Client: The target is a SecDF P1 head subdomain domain-containing protein from Alphaproteobacteria: MRRLFGGVAVALAAASPLTAPAAAEPVWLEVSQAISGTDQRSGQAVVNFILTTAGREVFARFTAAHVGRRIDIRVDGKTWLRPVIQEPVNGGIGQIPVPTVEAGRVLARRLATEGARLEVEAVE

The starting nanobody, numbered sequentially, is: QVQLVESGGGSVQAGGSLRLSCVASGDLSSILWMGWFRQAPGKEREGVAALILDDGEAYYADSVKGRFTVSLDNAKNTVYLQMNSLKPEDTALYYCAAIDASGPYSSLSGGTLYWGQGTQVTVSA

Co-folded model of the target and the binder:
């Protein structure tokens, strides 16, 4: 009587490498507060915004991943800044230069509204 | 580098009209909006009107809405300010400005403002 040890042949399915397209997707940032202001020296109107804790963490990760890259900063699909990221941004605070005080008030009110879309995306 | 050259300033009586021009040259590929600022004697410089270059949306100071119109001629790289129903309080040095939003920032703030030399507008009663 011969005993055969049943070896379990583990068929390793060759997992195809998971390749996502390299296309950048917008990353949404949750805003806690936005306030319009003016730089007194130049008369430049600005909007200062503060991210929520969740938004700050998302932006810190995004900026850390894109040091040296140009990004778009958009509100409801309109680009307001296109900076080059010099270093990670961990404070969750930003400033948008705008052409008039009135534009700043409109933008700040929009950013403070629930459902506003502050987004960032790397520009390739 | 971006260069801005204003023209069209002058003297006019109240109720009159002027049209300012600002010709832009240099590398304009990263300019996000262009517009006009003014500074009256003894006052701080203020934004008057501007266009967002991507979509043509215009913004105005409350003091000039309905009287001033900003426009762009892309073929000539020229921004205009049509000023109607001029008042003595519109007397100021008017500057063209452009925002280069692609500057190297280490953090959150963005943009470099380019300025023209200014053109004088004087409105007499």
């Amino acid at each position: 009587m011969r005993r055969l040890f049943g070896g379990v042949a583990v068929a390793l399915a060759a997992a195809s490498p998971l390749t996502a397209p390299a296309a950048a997707e917008p990353v949404w940032l949750e805003v806690s507060q936005a306030i319009s202001g003016t730089d007194q020296r130049s008369g430049q109107a600005v909007v200062n915004f503060i991210l929520t804790t969740a938004g700050r963490e998302v932006f810190a990760r995004f900026t850390a991943a894109h040091v040296g890259r140009r990004i778009d900063i958009r509100v409801d699909g309109k680009t307001w800044l296109r900076p080059v990221i010099q270093e990670p941004v961990n404070g969750g605070i930003g400033q948008i230069p705008v052409p008039t005080v009135e534009a700043g008030r409109v933008l700040a009110r929009r950013l403070a509204t629930e459902g506003a879309r502050l987004e960032v995306e790397a520009v390739e | 580098q971006v260069q801005l050259v204003e023209s069209g300033g002058g003297s006019v009586q109240a109720g009159g009209s002027l049209r300012l021009s600002c010709v832009a040259s240099g590398d304009l590929s990263s300019i996000l909006w262009m517009g006009w600022f003014r500074q009256a004697p003894g006052k701080e410089r203020e934004g008057v009107a501007a266009l967002i270059l991507d979509d043509g949306e215009a913004y105005y100071a409350d003091s000039v809405k309905g009287r001033f119109t900003v426009s762009l001629d892309n073929a000539k790289n020229t921004v205009y300010l049509q000023m109607n129903s001029l008042k003595p309080e519109d007397t100021a040095l008017y500057y063209c400005a452009a925002i280069d939003a692609s500057g190297p920032y280490s953090s959150l703030s963005g943009g470099t403002l380019y300025w023209g030399q200014g053109t004088q507008v004087t409105v007499s009663a």

Consultant: All structures and outcomes here are computed predictions, with no binding measured.

Client: What does the first mutation, Ala101Ser, do?

Consultant: In the nanobody's CDR3, Ala101 rests against target Leu81 and shares a backbone hydrogen bond with Arg82. Predicted binding is about unchanged, so the starting design remains our template. Serine touches both residues without that bond, apparently an even trade.

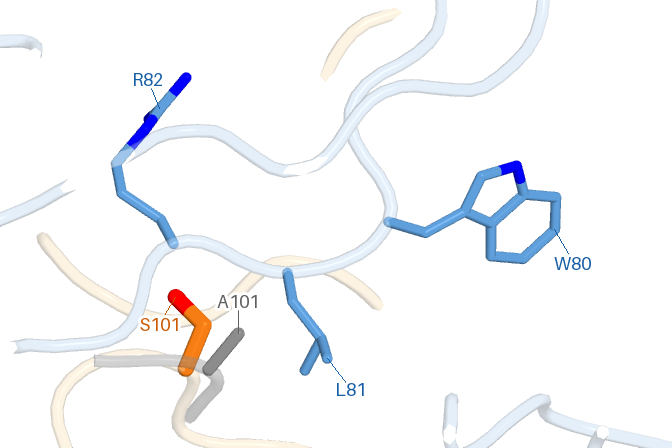
Ala101Ser, with the old side chain gray, the new one orange, and target Trp80, Leu81 and Arg82 blue. Each close-up shows one of several predicted models, with close polar atoms joined by dashes; the discussion ignores those that don't recur across predictions.

Client: And Asp55Pro, in CDR2?

Consultant: Asp55 forms a salt bridge with target Lys78. The mutant is far less likely to bind, by the model. No reliable pose emerges; proline removes the charge and may also distort the loop.

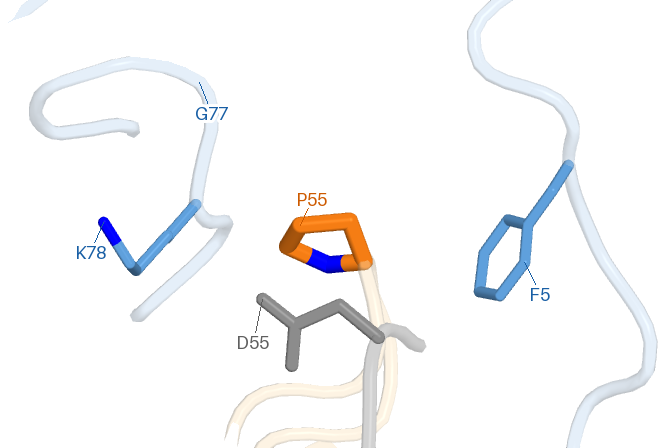
Asp55Pro with target Gly77 and Lys78.

Client: What about Leu32Met/Ala101Asp?

Consultant: Leu32, in CDR1, lies against target Trp80 and Leu81, while Ala101 meets Leu81 and Arg82. The pair is predicted to weaken binding. Both replacements touch only Arg82, so lost hydrophobic contact and the missing backbone bond are plausible causes.

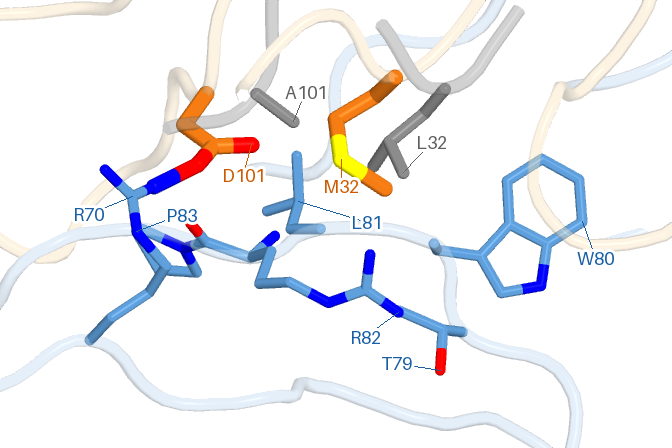
Leu32Met/Ala101Asp with target Trp80, Leu81 and Arg82.

Client: How does Ile99Met/Ser106Ala fare?

Consultant: Both are in CDR3: Ile99 contacts target Pro97, and Ser106 grazes Glu87. This is predicted to strengthen binding and becomes the template. Met99 keeps Pro97, and Ala106 brushes Glu87 and Val89. Flexible methionine may fit better, but neither mutation is isolated.

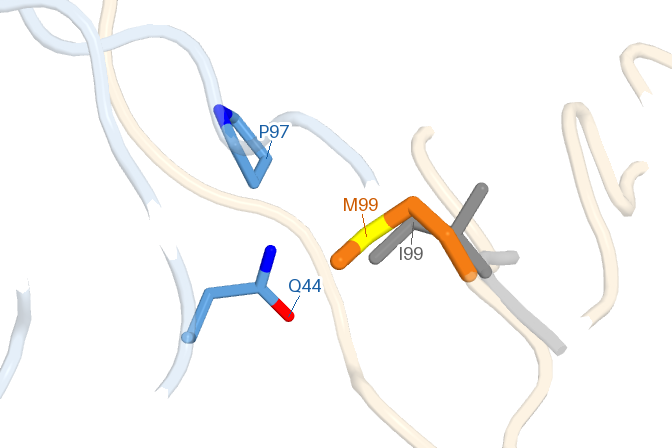
Ile99Met with target Gln44 and Pro97.

Client: And Asp27Glu/Leu28Ala?

Consultant: Neither CDR1 residue has a steady target partner. Predicted binding weakens, and the template stands. The replacements make no steady contact either. Elsewhere, target Glu102 trades binder Asp62 for Lys65, but the contacts don't explain the decline.

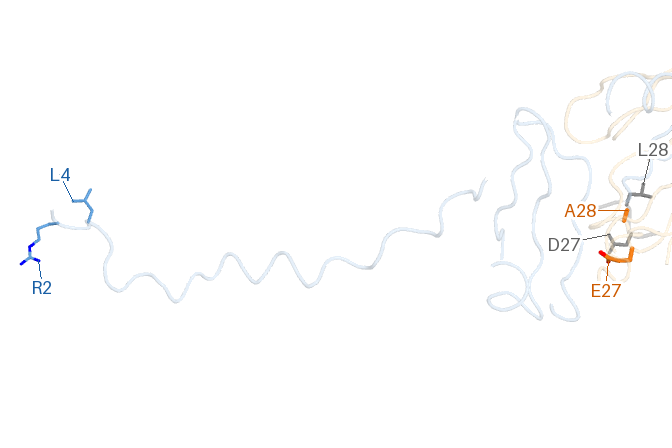
Asp27Glu/Leu28Ala with target Arg2 and Leu4.

Client: What happens with Ser102Asp/Tyr105Arg in CDR3?

Consultant: Ser102 skims target Arg70, Arg82 and Val84, and Tyr105 leans on Pro83. Binding is predicted to weaken greatly. Asp102 gains a salt bridge to Arg70, but Arg105 only brushes Gln86, the pose shifts, and binder Ala101 loses its backbone bond. Arginine probably suits this nonpolar patch poorly.

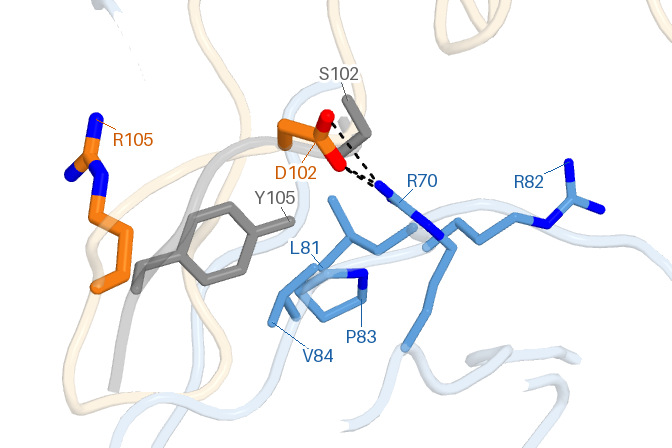
Ser102Asp/Tyr105Arg with target Arg70, Arg82 and Pro83.

Client: And the round with Gly26Asp/Glu57Leu?

Consultant: Gly26 in CDR1 has no steady partner; Glu57 in CDR2 pairs with target Lys78. By the model, binding becomes much less likely. There is no dependable pose to inspect, though removing another acid from Lys78 is the natural suspect.

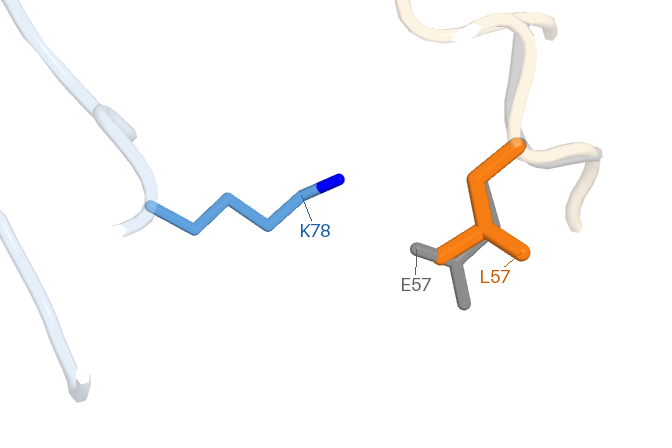
Glu57Leu with target Lys78.

Client: What does Leu32Ile/Ser102Ala do?

Consultant: Leu32 covers target Trp80 and Leu81, and Ser102 lightly meets Arg70, Arg82 and Val84. The mutations are predicted to weaken binding. Ile32 keeps only Trp80, Ala102 stays marginal, and other contacts rearrange. Isoleucine branches nearer the backbone, which may put Leu81 out of reach.

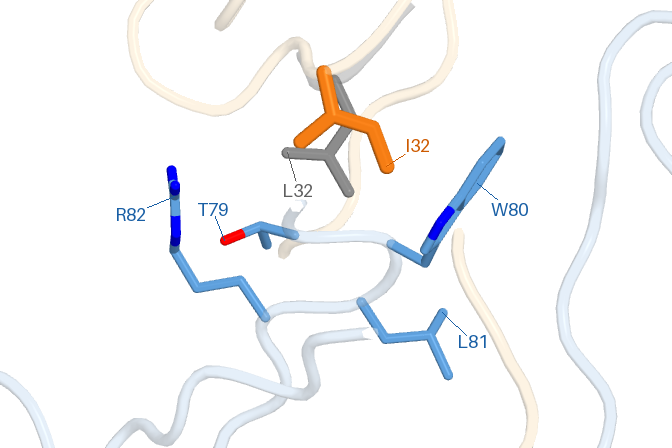
Leu32Ile with target Trp80 and Leu81.

Client: And Ile52Tyr?

Consultant: Ile52, in CDR2, touches target Trp80. Tyrosine makes the design more likely to bind, by the model, and joins the template. It keeps Trp80 and adds target Lys78 and Pro99, suggesting that the larger ring fills space isoleucine leaves empty.

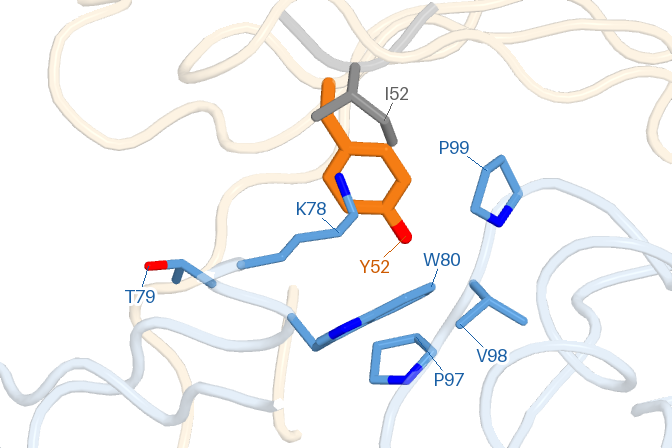
Ile52Tyr with target Lys78, Trp80 and Pro99.

Client: How about Asp54Asn/Asp55Arg in the same loop?

Consultant: These aspartates form salt bridges with target Arg82 and Lys78, respectively. Predicted binding falls sharply. Both bridges vanish, although Arg55 lies along Lys78 and hydrogen-bonds to the target's Thr79 backbone. This positive surface seems to need negative partners.

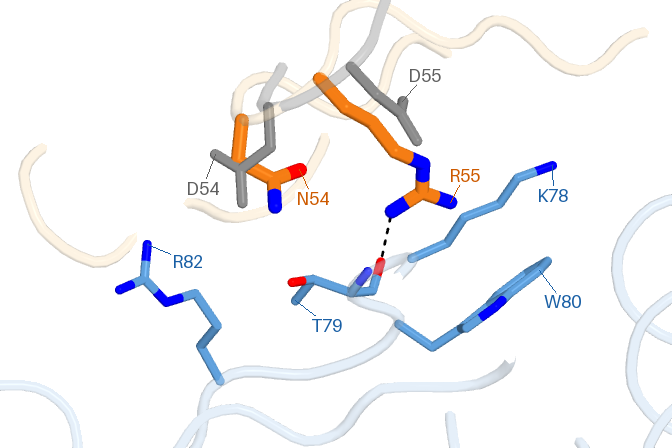
Asp54Asn/Asp55Arg with target Lys78, Thr79 and Arg82.

Client: And Ser102Val/Gly110Tyr?

Consultant: In CDR3, Ser102 skims target Arg70 and Arg82 through Val84, while Gly110 grazes Leu81. The model sees little change in binding, so the template stays. Val102 settles against Val84, but Tyr110 makes only glancing contacts, perhaps burying too little to matter.

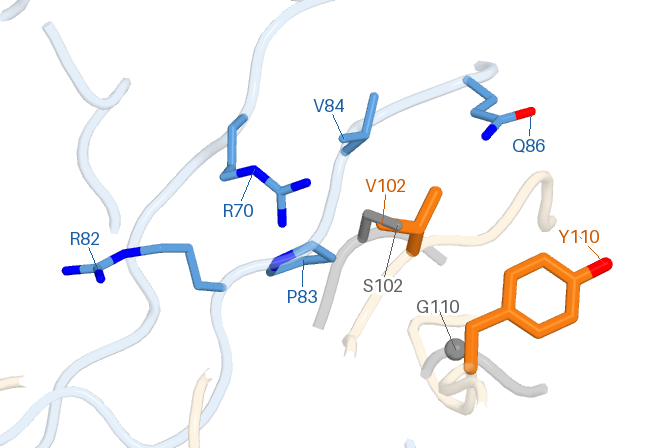
Ser102Val/Gly110Tyr with target Arg82, Pro83 and Val84.

Client: What about Leu108Ile/Leu113Met?

Consultant: Further along CDR3, Leu108 brushes target Gln95 and Leu113 rests on Gln44. Predicted binding holds level, and neither is kept. Ile108 nestles among target Phe49, Phe59, Ile73, Leu81 and Gly94, while Met113 loosens from Gln44. A gain and a loss may cancel.

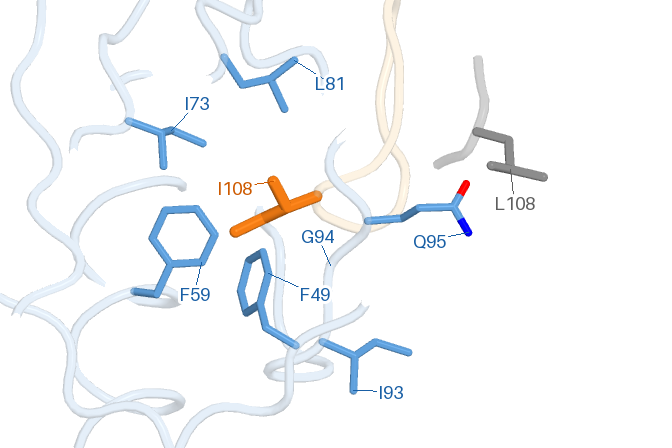
Leu108Ile, with the old binder overlaid on the new pose, and target Phe49, Phe59, Ile73 and Leu81.

Client: And Tyr59His/Tyr105Thr?

Consultant: Tyr59, in CDR2, contacts target Lys78, Trp80 and Ala103; Tyr105 now sits among Phe59, Leu81, Pro83 and Val89. The design is about as likely to bind, by the model, and the template stays. His59 meets target Pro99 and Ala103, while Thr105 makes only faint contacts. Why losing the ring's contacts costs so little is unclear.

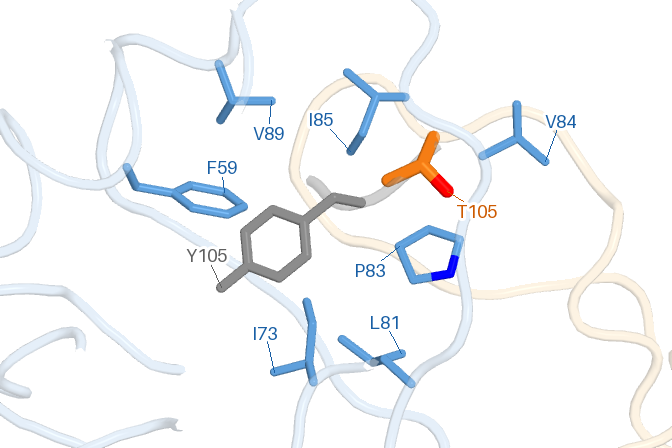
Tyr105Thr with target Phe59, Leu81, Pro83 and Val89.

Client: How does Ser102Arg/Ser107Pro do?

Consultant: Both serines are peripheral, Ser102 near target Arg70 and Arg82 through Val84, Ser107 near Gln95. The pair is predicted to weaken binding. Arg102 grazes Arg70, and Pro107 skims Val89 and Ile93. Charge repulsion or a stiffened CDR3 could be responsible.

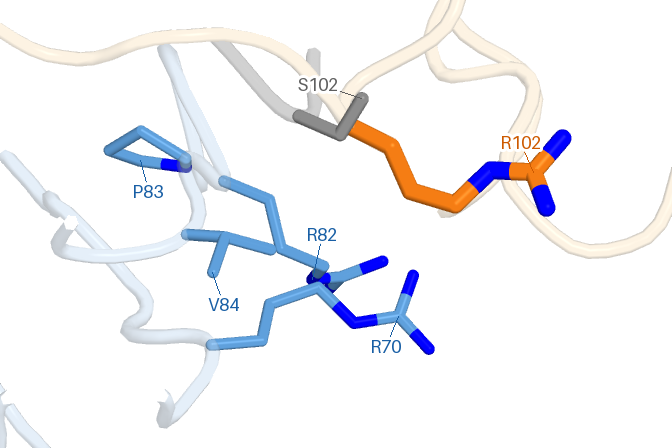
Ser102Arg with target Arg70 and Arg82.

Client: And Ala101Ser/Tyr105Phe/Ala106Ser/Leu113Ile?

Consultant: Ala101 touches target Arg82, Tyr105 occupies the hydrophobic patch around Phe59, Ala106 grazes Val89, and Leu113 meets Gln44. Together the mutations are predicted to strengthen binding, and all enter the template. Phe105 adds target Ile73, and both it and binder Gly103 form backbone bonds with Val84. Ser101 hydrogen-bonds to Arg82's backbone, Ser106 brushes Gly94, and Ile113 keeps Gln44. Shedding the hydroxyl may seat the ring better, but credit can't be assigned; Ala101Ser alone is neutral in the first round.

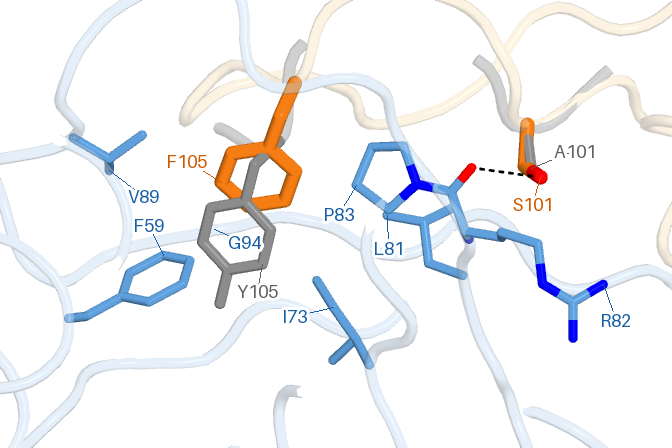
Ala101Ser/Tyr105Phe with target Phe59, Ile73 and Arg82.

Client: What about Asp55Glu/Ser102Arg?

Consultant: Asp55 pairs with target Lys78, and Ser102 skims Arg70, Arg82 and Val84. Binding becomes less likely, by the model. Glu55 keeps the charge but loses the bridge, and Arg102 only grazes Val84. The acid's length may matter, though arginine near the target's arginines could also explain it.

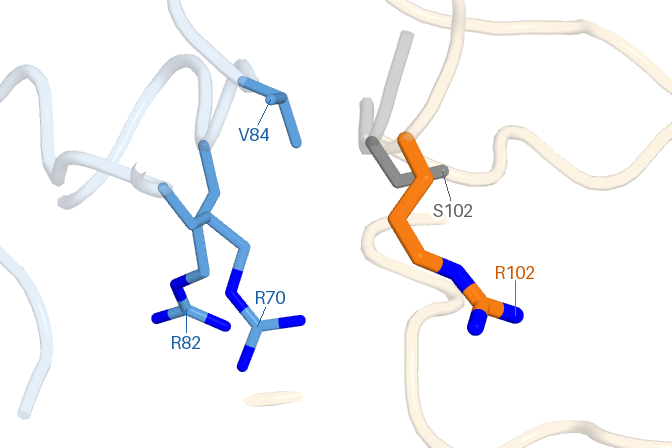
Ser102Arg with target Arg70, Arg82 and Val84.

Client: And Leu108Glu/Ser109Phe?

Consultant: Both CDR3 residues lightly touch target Gln95, and Leu108 also Asp39. Predicted binding strengthens, making this the template. Phe109 lies on target Pro97 and bonds to Gln95 through its backbone, while Glu108 brushes Arg41 and Gln95. Binder Met99 also regains Pro97. Covering that proline plausibly helps, though the mutations aren't separated.

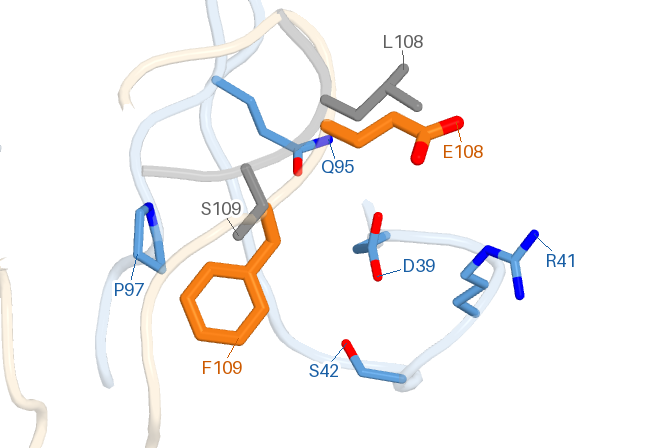
Leu108Glu/Ser109Phe with target Arg41, Gln95 and Pro97.

Client: What does Ser101Gly/Ile113Leu do?

Consultant: Ser101 hydrogen-bonds to target Arg82's backbone, and Ile113 contacts Gln44. This is predicted to weaken binding. Leu113 keeps Gln44, but Gly101 loses the bond, and binder Phe109 loses its own to Gln95. Glycine may leave the loop too loose.

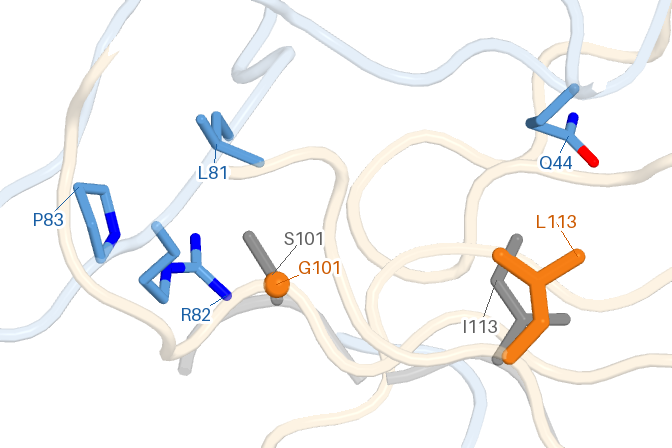
Ser101Gly/Ile113Leu with target Gln44 and Arg82.

Client: Which design is best overall?

Consultant: The template carrying Ile52Tyr/Ile99Met/Ala101Ser/Tyr105Phe/Leu108Glu/Ser109Phe/Leu113Ile, with position 106 back to serine. By the model, it is far more likely to bind than the start, and its interface is predicted confidently: QVQLVESGGGSVQAGGSLRLSCVASGDLSSILWMGWFRQAPGKEREGVAALYLDDGEAYYADSVKGRFTVSLDNAKNTVYLQMNSLKPEDTALYYCAAMDSSGPFSSEFGGTIYWGQGTQVTVSA

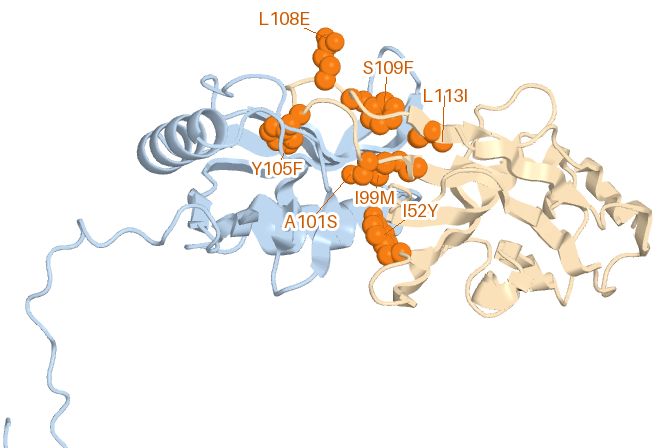
The final complex, with the target pale blue, the binder pale orange, and side chains that differ from the start as orange spheres.

Client: So what does this target want from a binder?

Consultant: In CDR2, the predictions favor acids: Asp54 facing target Arg82, and Asp55 and Glu57 facing Lys78. Beside them, they favor aromatic Tyr52 across target Lys78, Trp80 and Pro99, and CDR1's Leu32 against Trp80 and Leu81.

In CDR3, they favor a combination: Phe105 in the target's hydrophobic patch around Phe59 and Ile73, Met99 and Phe109 over Pro97, a small Ser101 bonding to Arg82, and an aliphatic residue at 113 against Gln44. Backbone bonds to target Val84 and Gln95 accompany these.

Designs fare worse in the model when they remove the CDR2 acids, replace Leu32, put arginine at 102 or 105, or put aspartate or glycine at 101, although most of that evidence comes from paired mutations.